# Side-chain preferences at the surface of a bacterial XRE family regulator

The surface covered by the binder was a largely helical patch on a bacterial XRE family transcriptional regulator. It presented a mixture of charged, polar and small nonpolar side chains, with a leucine and an arginine contributed by loops. The binder was a helical miniprotein of 63 residues.

Target sequence: MSTSKRPWWDWVQKHLDDHNLLAADMVKRCSFDHARVSRWREGVNASVPHSKEVAEFFGMDVREGLIAAGYLTREESGLAEGSQAAKPRRLHVADLTDEELVDELARRLASRT

Starting binder sequence: MSEKIEKAAELAVRLFDEYDPDEAYRIFSKEMMRLVEAGKITNRELDEAFEAAFEARKEKEAQ

The predicted pose of the binder on its target:
């Protein structure tokens, strides 16, 4: 669709369909529940931790989840167009893990509203 | 749509009449998970029930 009213859920649904999975299969292996998924169907985007978790469930870089949930643009993320699977390089801040950097970035982006 | 899914949609309508959406979905989810754990509905029926609840919500908002 050229215009989406629920970009996060559309992205999640696409990947569920691509892997021939049900939402129940995702909930079973993740920390969120079906009530949360229902809110996503209504157009609510995932939290930062949940967007990371869903990306990991699909075997994707967590920044793909942040992009889908609207916390980053692809340009801001540093991800190559069309690339996945590759572990992100550590950002300039020495000694932070990828998870620590994503968490810090997400906190800063969430505060902009 | 099966009788199970129709009953789930009817429950969802009653919950949306009585509660805000966040609380209604929490109550609905607890009831659906009870049915799954009891073996009364499958995971596919569970997904269908939540989709039916969403459609019931959309219809209510259109009124």
């Amino acid at each position: 669709m050229s215009t989406s009213k629920r970009p996060w859920w559309d992205w999640v649904q696409k990947h569920l369909d691509d892997h021939n999975l049900l939402a129940a299969d995702m909930v079973k292996r993740c920390s969120f529940d079906h009530a949360r998924v229902s809110r996503w169907r209504e157009g609510v985007n995932a939290s930062v931790p949940h967007s990371k978790e869903v990306a990991e469930f699909f075997g994707m870089d967590v920044r793909e989840g942040l992009i889908a949930a609207g916390y980053l643009t692809r340009e801001e993320s540093g991800l190559a167009e069309g690339s996945q699977a590759a572990k992100p390089r550590r950002l300039h801040v020495a000694d932070l893990t990828d998870e620590e950097l994503v968490d810090e970035l997400a906190r800063r982006l969430a505060s902009r509203t | 749509m099966s009788e199970k899914i129709e009953k789930a949609a009817e429950l969802a309508v009653r919950l949306f009449d009585e509660y805000d959406p966040d609380e209604a979905y929490r109550i609905f989810s607890k009831e659906m998970m009870r049915l799954v754990e009891a073996g009364k509905i499958t995971n596919r029926e569970l997904d269908e029930a939540f989709e039916a609840a969403f459609e019931a919500r959309k219809e209510k908002e259109a009124q």

All structures and binding outcomes described here were computational estimates, and none was measured. Each design introduced a substitution into the best design so far and was compared with it.

## Binder positions facing the target's His34–Glu42 helix

The first design carried F54V, in helix 3 of the binder. The starting binder could not be placed reliably on the target, so the contacts of Phe54 were unknown. Checked in silico, the substitution looked like an improvement, and it was carried forward. Val54 lay against the target's Ser38, Arg41 and Glu42, suggesting that a compact side chain fitted where the aromatic ring had been too bulky.

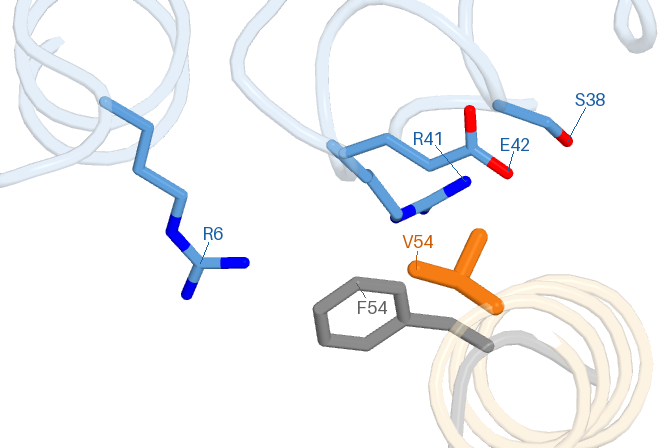
F54V near target Arg6, Ser38, Arg41 and Glu42, with the old side chain in gray, the new one in orange and target residues in blue. These views use one predicted model apiece and draw its polar contacts as dashes; the text follows the consensus of the predictions, so the two can differ.

F50T, one turn earlier in helix 3, replaced a phenylalanine that rested against the target's His34. With this substitution, the binder was predicted to bind far worse. No dependable binding arrangement emerged, perhaps because the short, polar threonine could not cover the histidine ring.

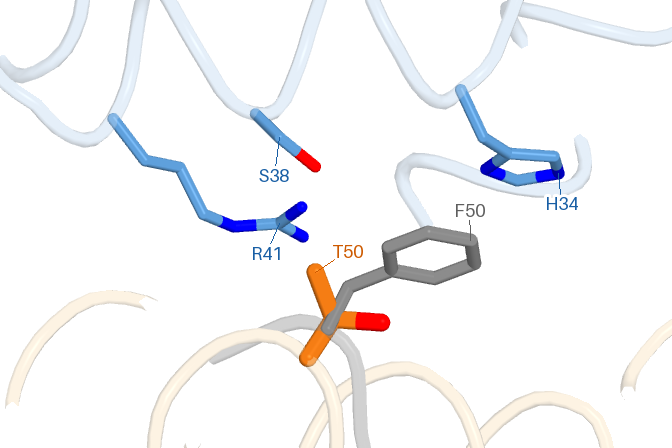
F50T laid onto the earlier design's pose, with target His34, Ser38 and Arg41.

S29Y altered a serine in helix 2 that only grazed the target's His34. For the modelled complex, this was a strongly affinity-reducing change. The variant had no well-defined position on the target, and the gap beside Ser29 was probably too narrow for a tyrosine.

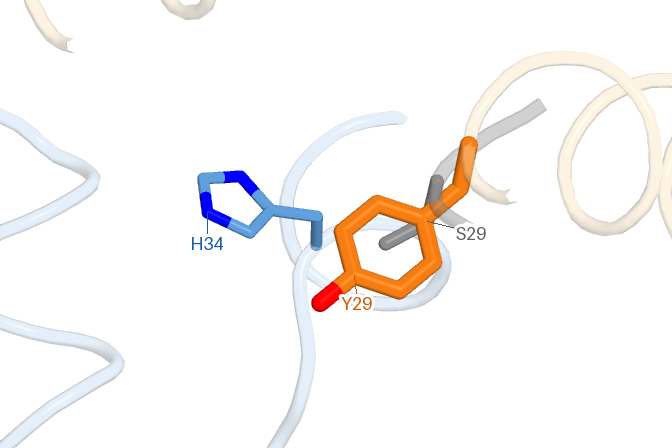
S29Y beside target His34.

## Along the binder's third helix

N43D introduced a negative charge near the start of helix 3, where Asn43 touched the target's Ala24. The binder's predicted hold became much stronger, and this became the best design so far. Asp43 kept the Ala24 contact and formed a salt bridge with the target's Lys28. That attraction apparently outweighed the repulsion from the target's nearby Asp25.

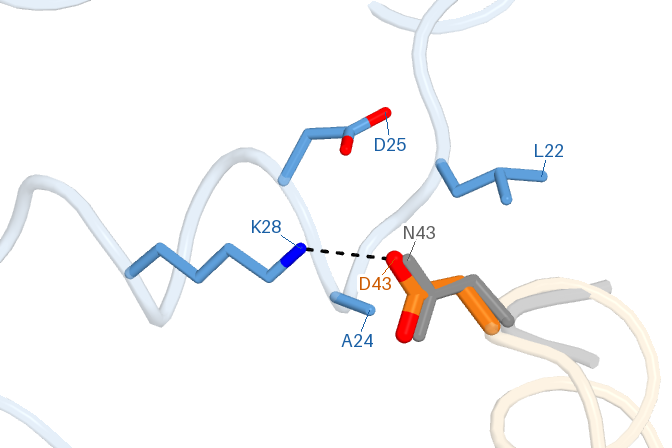
N43D with target Leu22, Ala24, Asp25 and Lys28.

V54H returned a ring to the position where valine met the target's Ser38, Arg41 and Glu42. In silico, it looked like a large step backward. His54 still reached Arg41 and Glu42 but lost Ser38, and the binder's Glu51 no longer lay against Arg41. Together with the original phenylalanine, this result suggested that the site accommodated rings poorly.

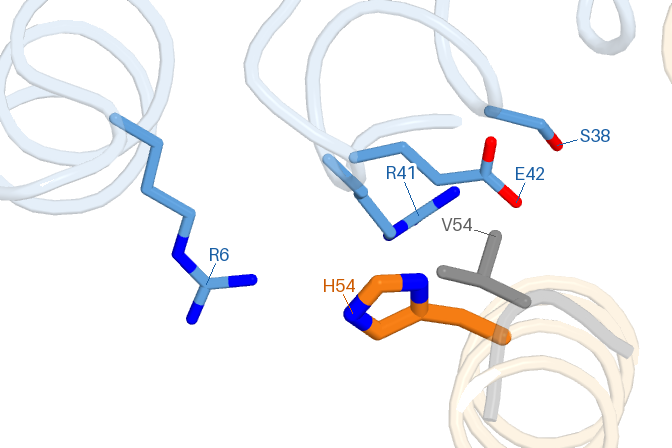
V54H with target Arg6, Ser38, Arg41 and Glu42.

F50M exchanged the phenylalanine against the target's His34 for a flexible nonpolar chain. The resulting binder was expected to bind better, and Met50 was retained alongside Val54 and Asp43. Met50 preserved the His34 contact, the binder's Met33 joined it there, and the binder's Glu51 formed a salt bridge with the target's Arg41. Two contacts lapsed, from binder Asp47 to target Leu22 and from binder Val54 to target Glu42. Methionine plausibly supplied the reach that threonine lacked while letting the helices settle more freely than phenylalanine did.

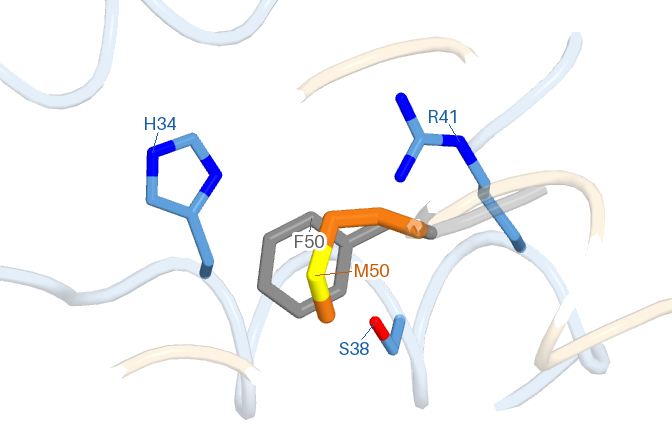
F50M with target His34, Ser38 and Arg41.

## The charged edges and the His34 region

D22S removed an aspartate in helix 2 that lay against the target's Arg39 and formed a salt bridge with it. The change was computed to reduce affinity sharply. The binder shifted on the target, Ser22 found no stable partner, and the bridge between binder Glu51 and target Arg41 also disappeared. The charge pair at Arg39 therefore seemed to help fix the binder's orientation.

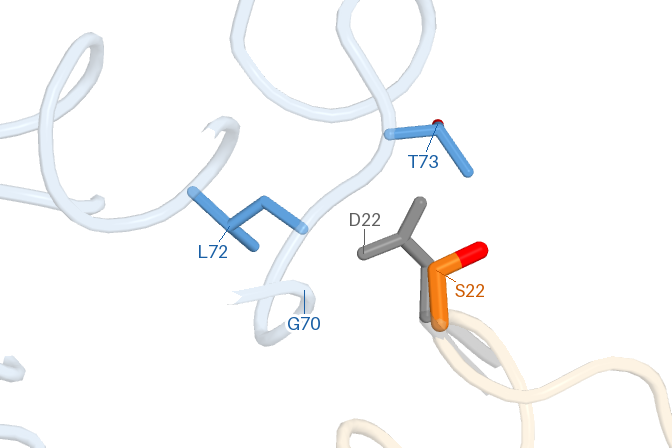
D22S with the old binder laid onto the new pose, showing target Gly70, Leu72 and Thr73.

D43M replaced the aspartate that touched the target's Ala24 and paired with Lys28, close to Asp25. In this variant, the modelled hold was weaker. Met43 kept the Ala24 contact and avoided the repulsion, but gave up the salt bridge. The binder's Arg26 gained a contact with target Ala35, while Met33 and Met50 both lost His34. As asparagine had also fared worse than aspartate, the negative charge was probably what this position offered.

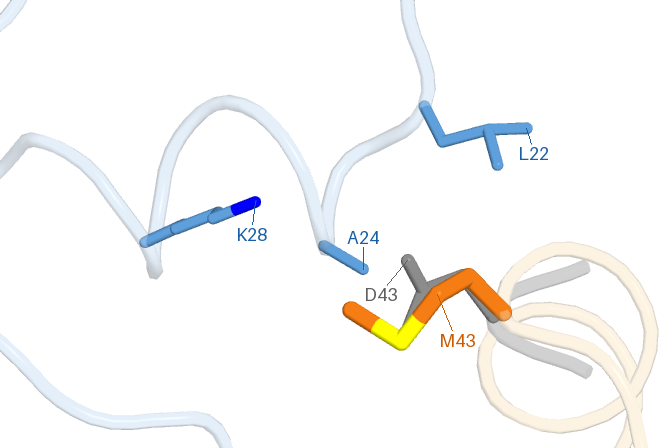
D43M with target Leu22, Ala24 and Lys28.

S29T added a methyl group to the serine, which by now sat against the target's His34. Evaluated computationally, it was a marked setback. Thr29 nevertheless kept that contact and made a hydrogen bond to the backbone of target Ala35. The binder's Asp47 and Val54 regained Leu22 and Glu42, respectively, while its Met33 lost His34. These contacts did not readily explain so large a decline, although crowding by the branched side chain was possible.

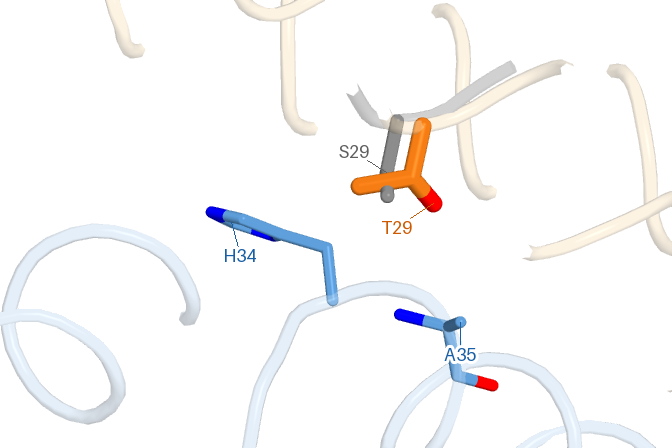
S29T with target His34 and Ala35.

D22T placed another hydroxyl-bearing residue where aspartate paired with the target's Arg39. This binder was predicted to bind much less well. Its position again shifted, and Thr22 only brushed the target's Ala35 and Arg39. With serine and threonine both falling short, a small neutral polar group appeared to be no replacement for the carboxylate.

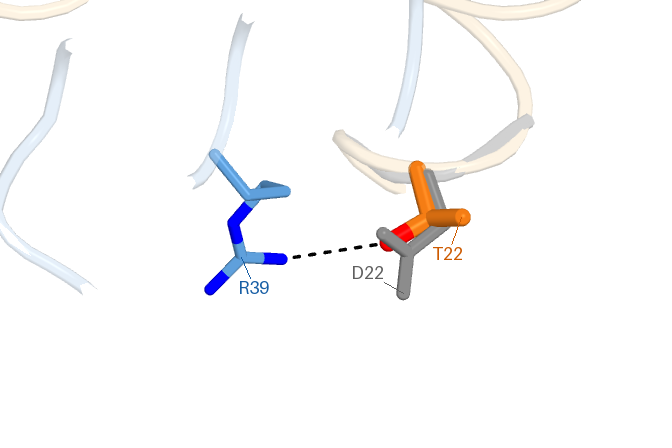
D22T with the old binder laid onto the new pose, showing target Arg39.

S29L put a hydrophobic side chain in place of the serine adjoining the target's His34. In the modelled complex, the substitution was strongly affinity-reducing, and the binder could no longer be placed with confidence. Tyrosine, threonine and leucine differed in chemistry but were all larger than serine, which pointed to limited space as the shared cause.

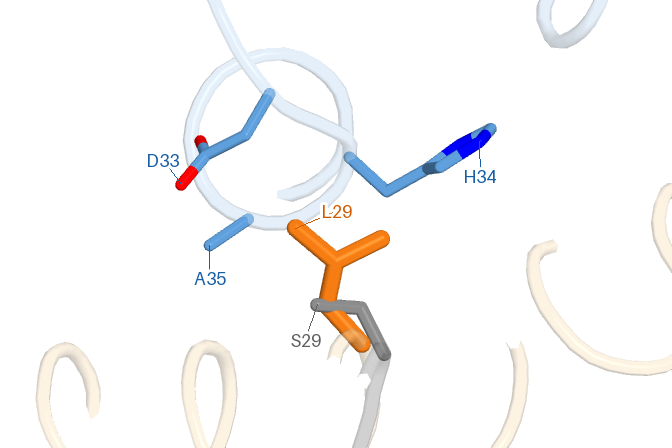
S29L laid onto the earlier design's pose, with target Asp33, His34 and Ala35.

## Contacts around the target's Glu42, Ala23 and His34

R57M removed an arginine late in helix 3 that lay along the target's Glu42 and formed a salt bridge with it. The predicted hold was far weaker, and no reliable arrangement of the complex was found. Methionine retained much of the arginine's length, so the lost positive charge was the likely cause.

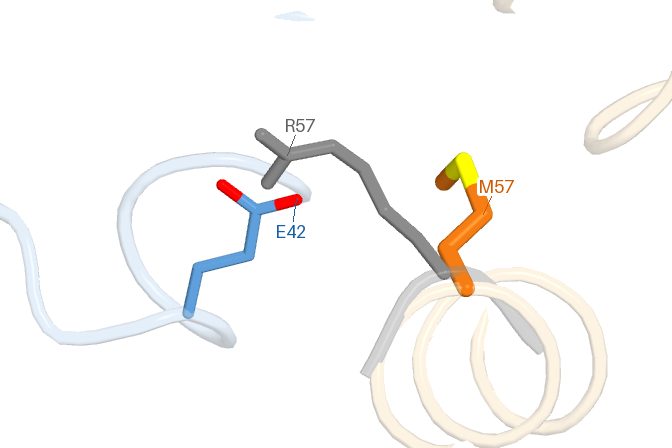
R57M laid onto the earlier design's pose, with target Glu42.

D47S shortened a helix 3 aspartate that nestled against the target's Ala23 and Ala24 and made hydrogen bonds to their backbone. Checked in silico, it looked substantially worse. The variant lacked a settled binding mode. A carboxylate can accept hydrogen bonds from the exposed amides at the start of a helix, and a single, shorter hydroxyl probably could not reproduce this arrangement.

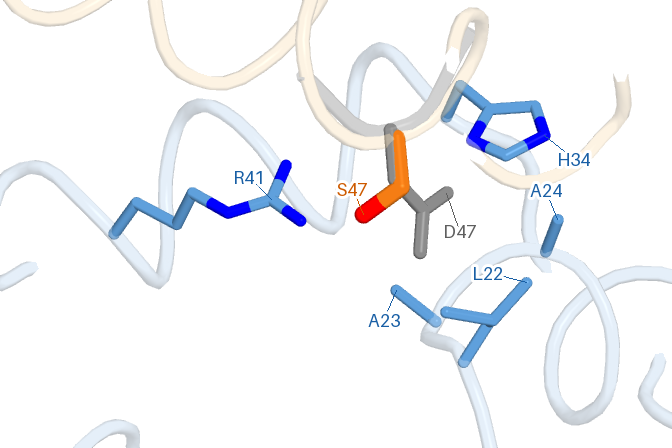
D47S laid onto the earlier design's pose, with target Leu22, Ala23, Ala24, His34 and Arg41.

Y25F removed only the hydroxyl of a helix 2 tyrosine, which contacted the target's Ala35, Ser38, Arg39 and Glu42 and was hydrogen-bonded to Glu42. Without that group, the binder was expected to bind worse. Phe25 touched the same residues, and the binder's Val54 regained Glu42, but the hydrogen bond was gone. The ring thus seemed sufficient to occupy the site, with the hydroxyl adding to the predicted affinity.

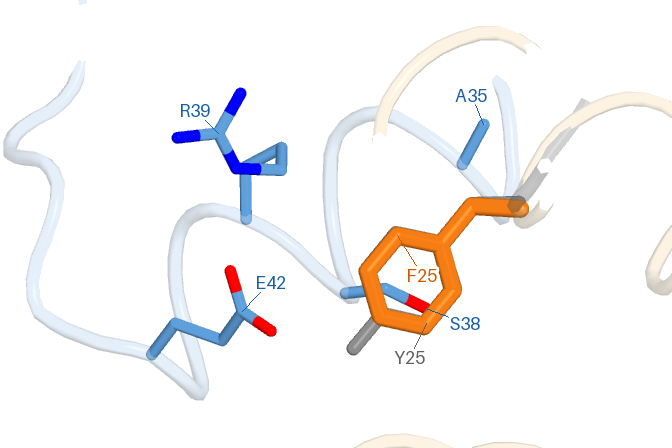
Y25F with target Ala35, Ser38, Arg39 and Glu42.

D47F set an aromatic ring where aspartate bonded to the backbone of the target's Ala23 and Ala24. The change was computed to lower affinity greatly, and the binder's placement became uncertain. Both a smaller polar residue and a larger nonpolar one had now fared poorly, consistent with a need for the carboxylate's hydrogen bonds.

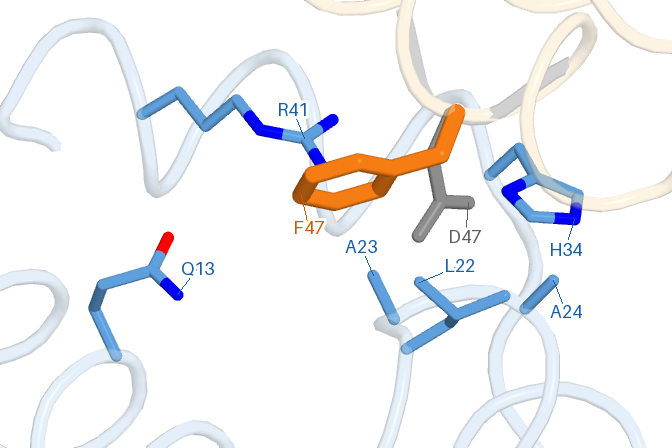
D47F laid onto the earlier design's pose, with target Gln13, Leu22, Ala23, Ala24, His34 and Arg41.

L46N replaced a helix 3 leucine lying against the target's His34 with a polar residue of similar size. The variant's modelled hold was weaker. Asn46 formed a hydrogen bond to His34, the binder's Val54 again touched Glu42, and its Asp43 was no longer close to the target's Asp25. These apparent gains presumably did not repay the loss of nonpolar contact with the histidine.

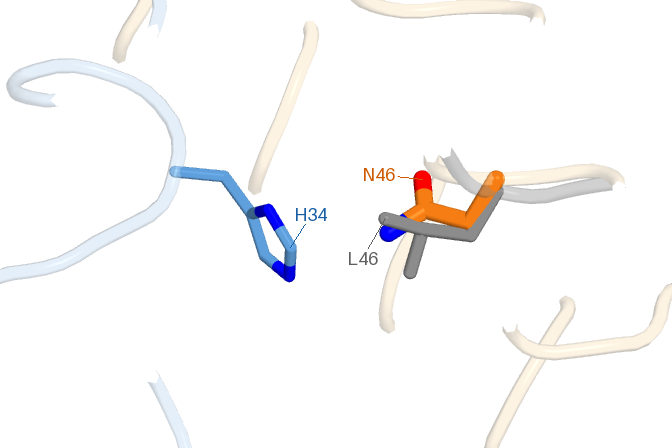
L46N beside target His34.

## The interface as a whole

The best design overall was F54V/N43D/F50M. It was predicted to bind far better than the starting sequence and had a confidently modelled interface.

Final binder sequence: MSEKIEKAAELAVRLFDEYDPDEAYRIFSKEMMRLVEAGKITDRELDEAMEAAVEARKEKEAQ

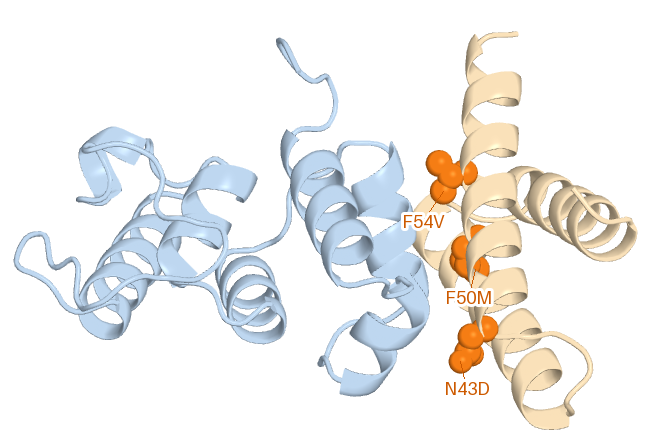
The final complex, with the target in pale blue, the binder in pale orange and the side chains that differ from the start as orange spheres.

The predictions favored nonpolar cover for the target's His34, with leucine at binder position 46 and methionine at 50, joined by the untested Met33. Beside them, position 29 did best as a small serine. Against the target's Ser38 and Arg41, position 54 did best as a compact valine, while position 25 favored a tyrosine able to span Ala35 to Glu42 and make a hydrogen bond to the latter.

Around this core, the predictions favored complementary polar groups: binder Asp22 for target Arg39, Asp43 for Lys28, Arg57 for Glu42, and Asp47 for the backbone of Ala23 and Ala24. The binder's Glu51 also paired with Arg41, although it was never varied. The changes to avoid, on this computed evidence, were neutralizing the tested charges, enlarging residue 29, placing a ring at 54, dropping the hydroxyl at 25, and introducing polar residues at 46 or 50, even where a new hydrogen bond could form.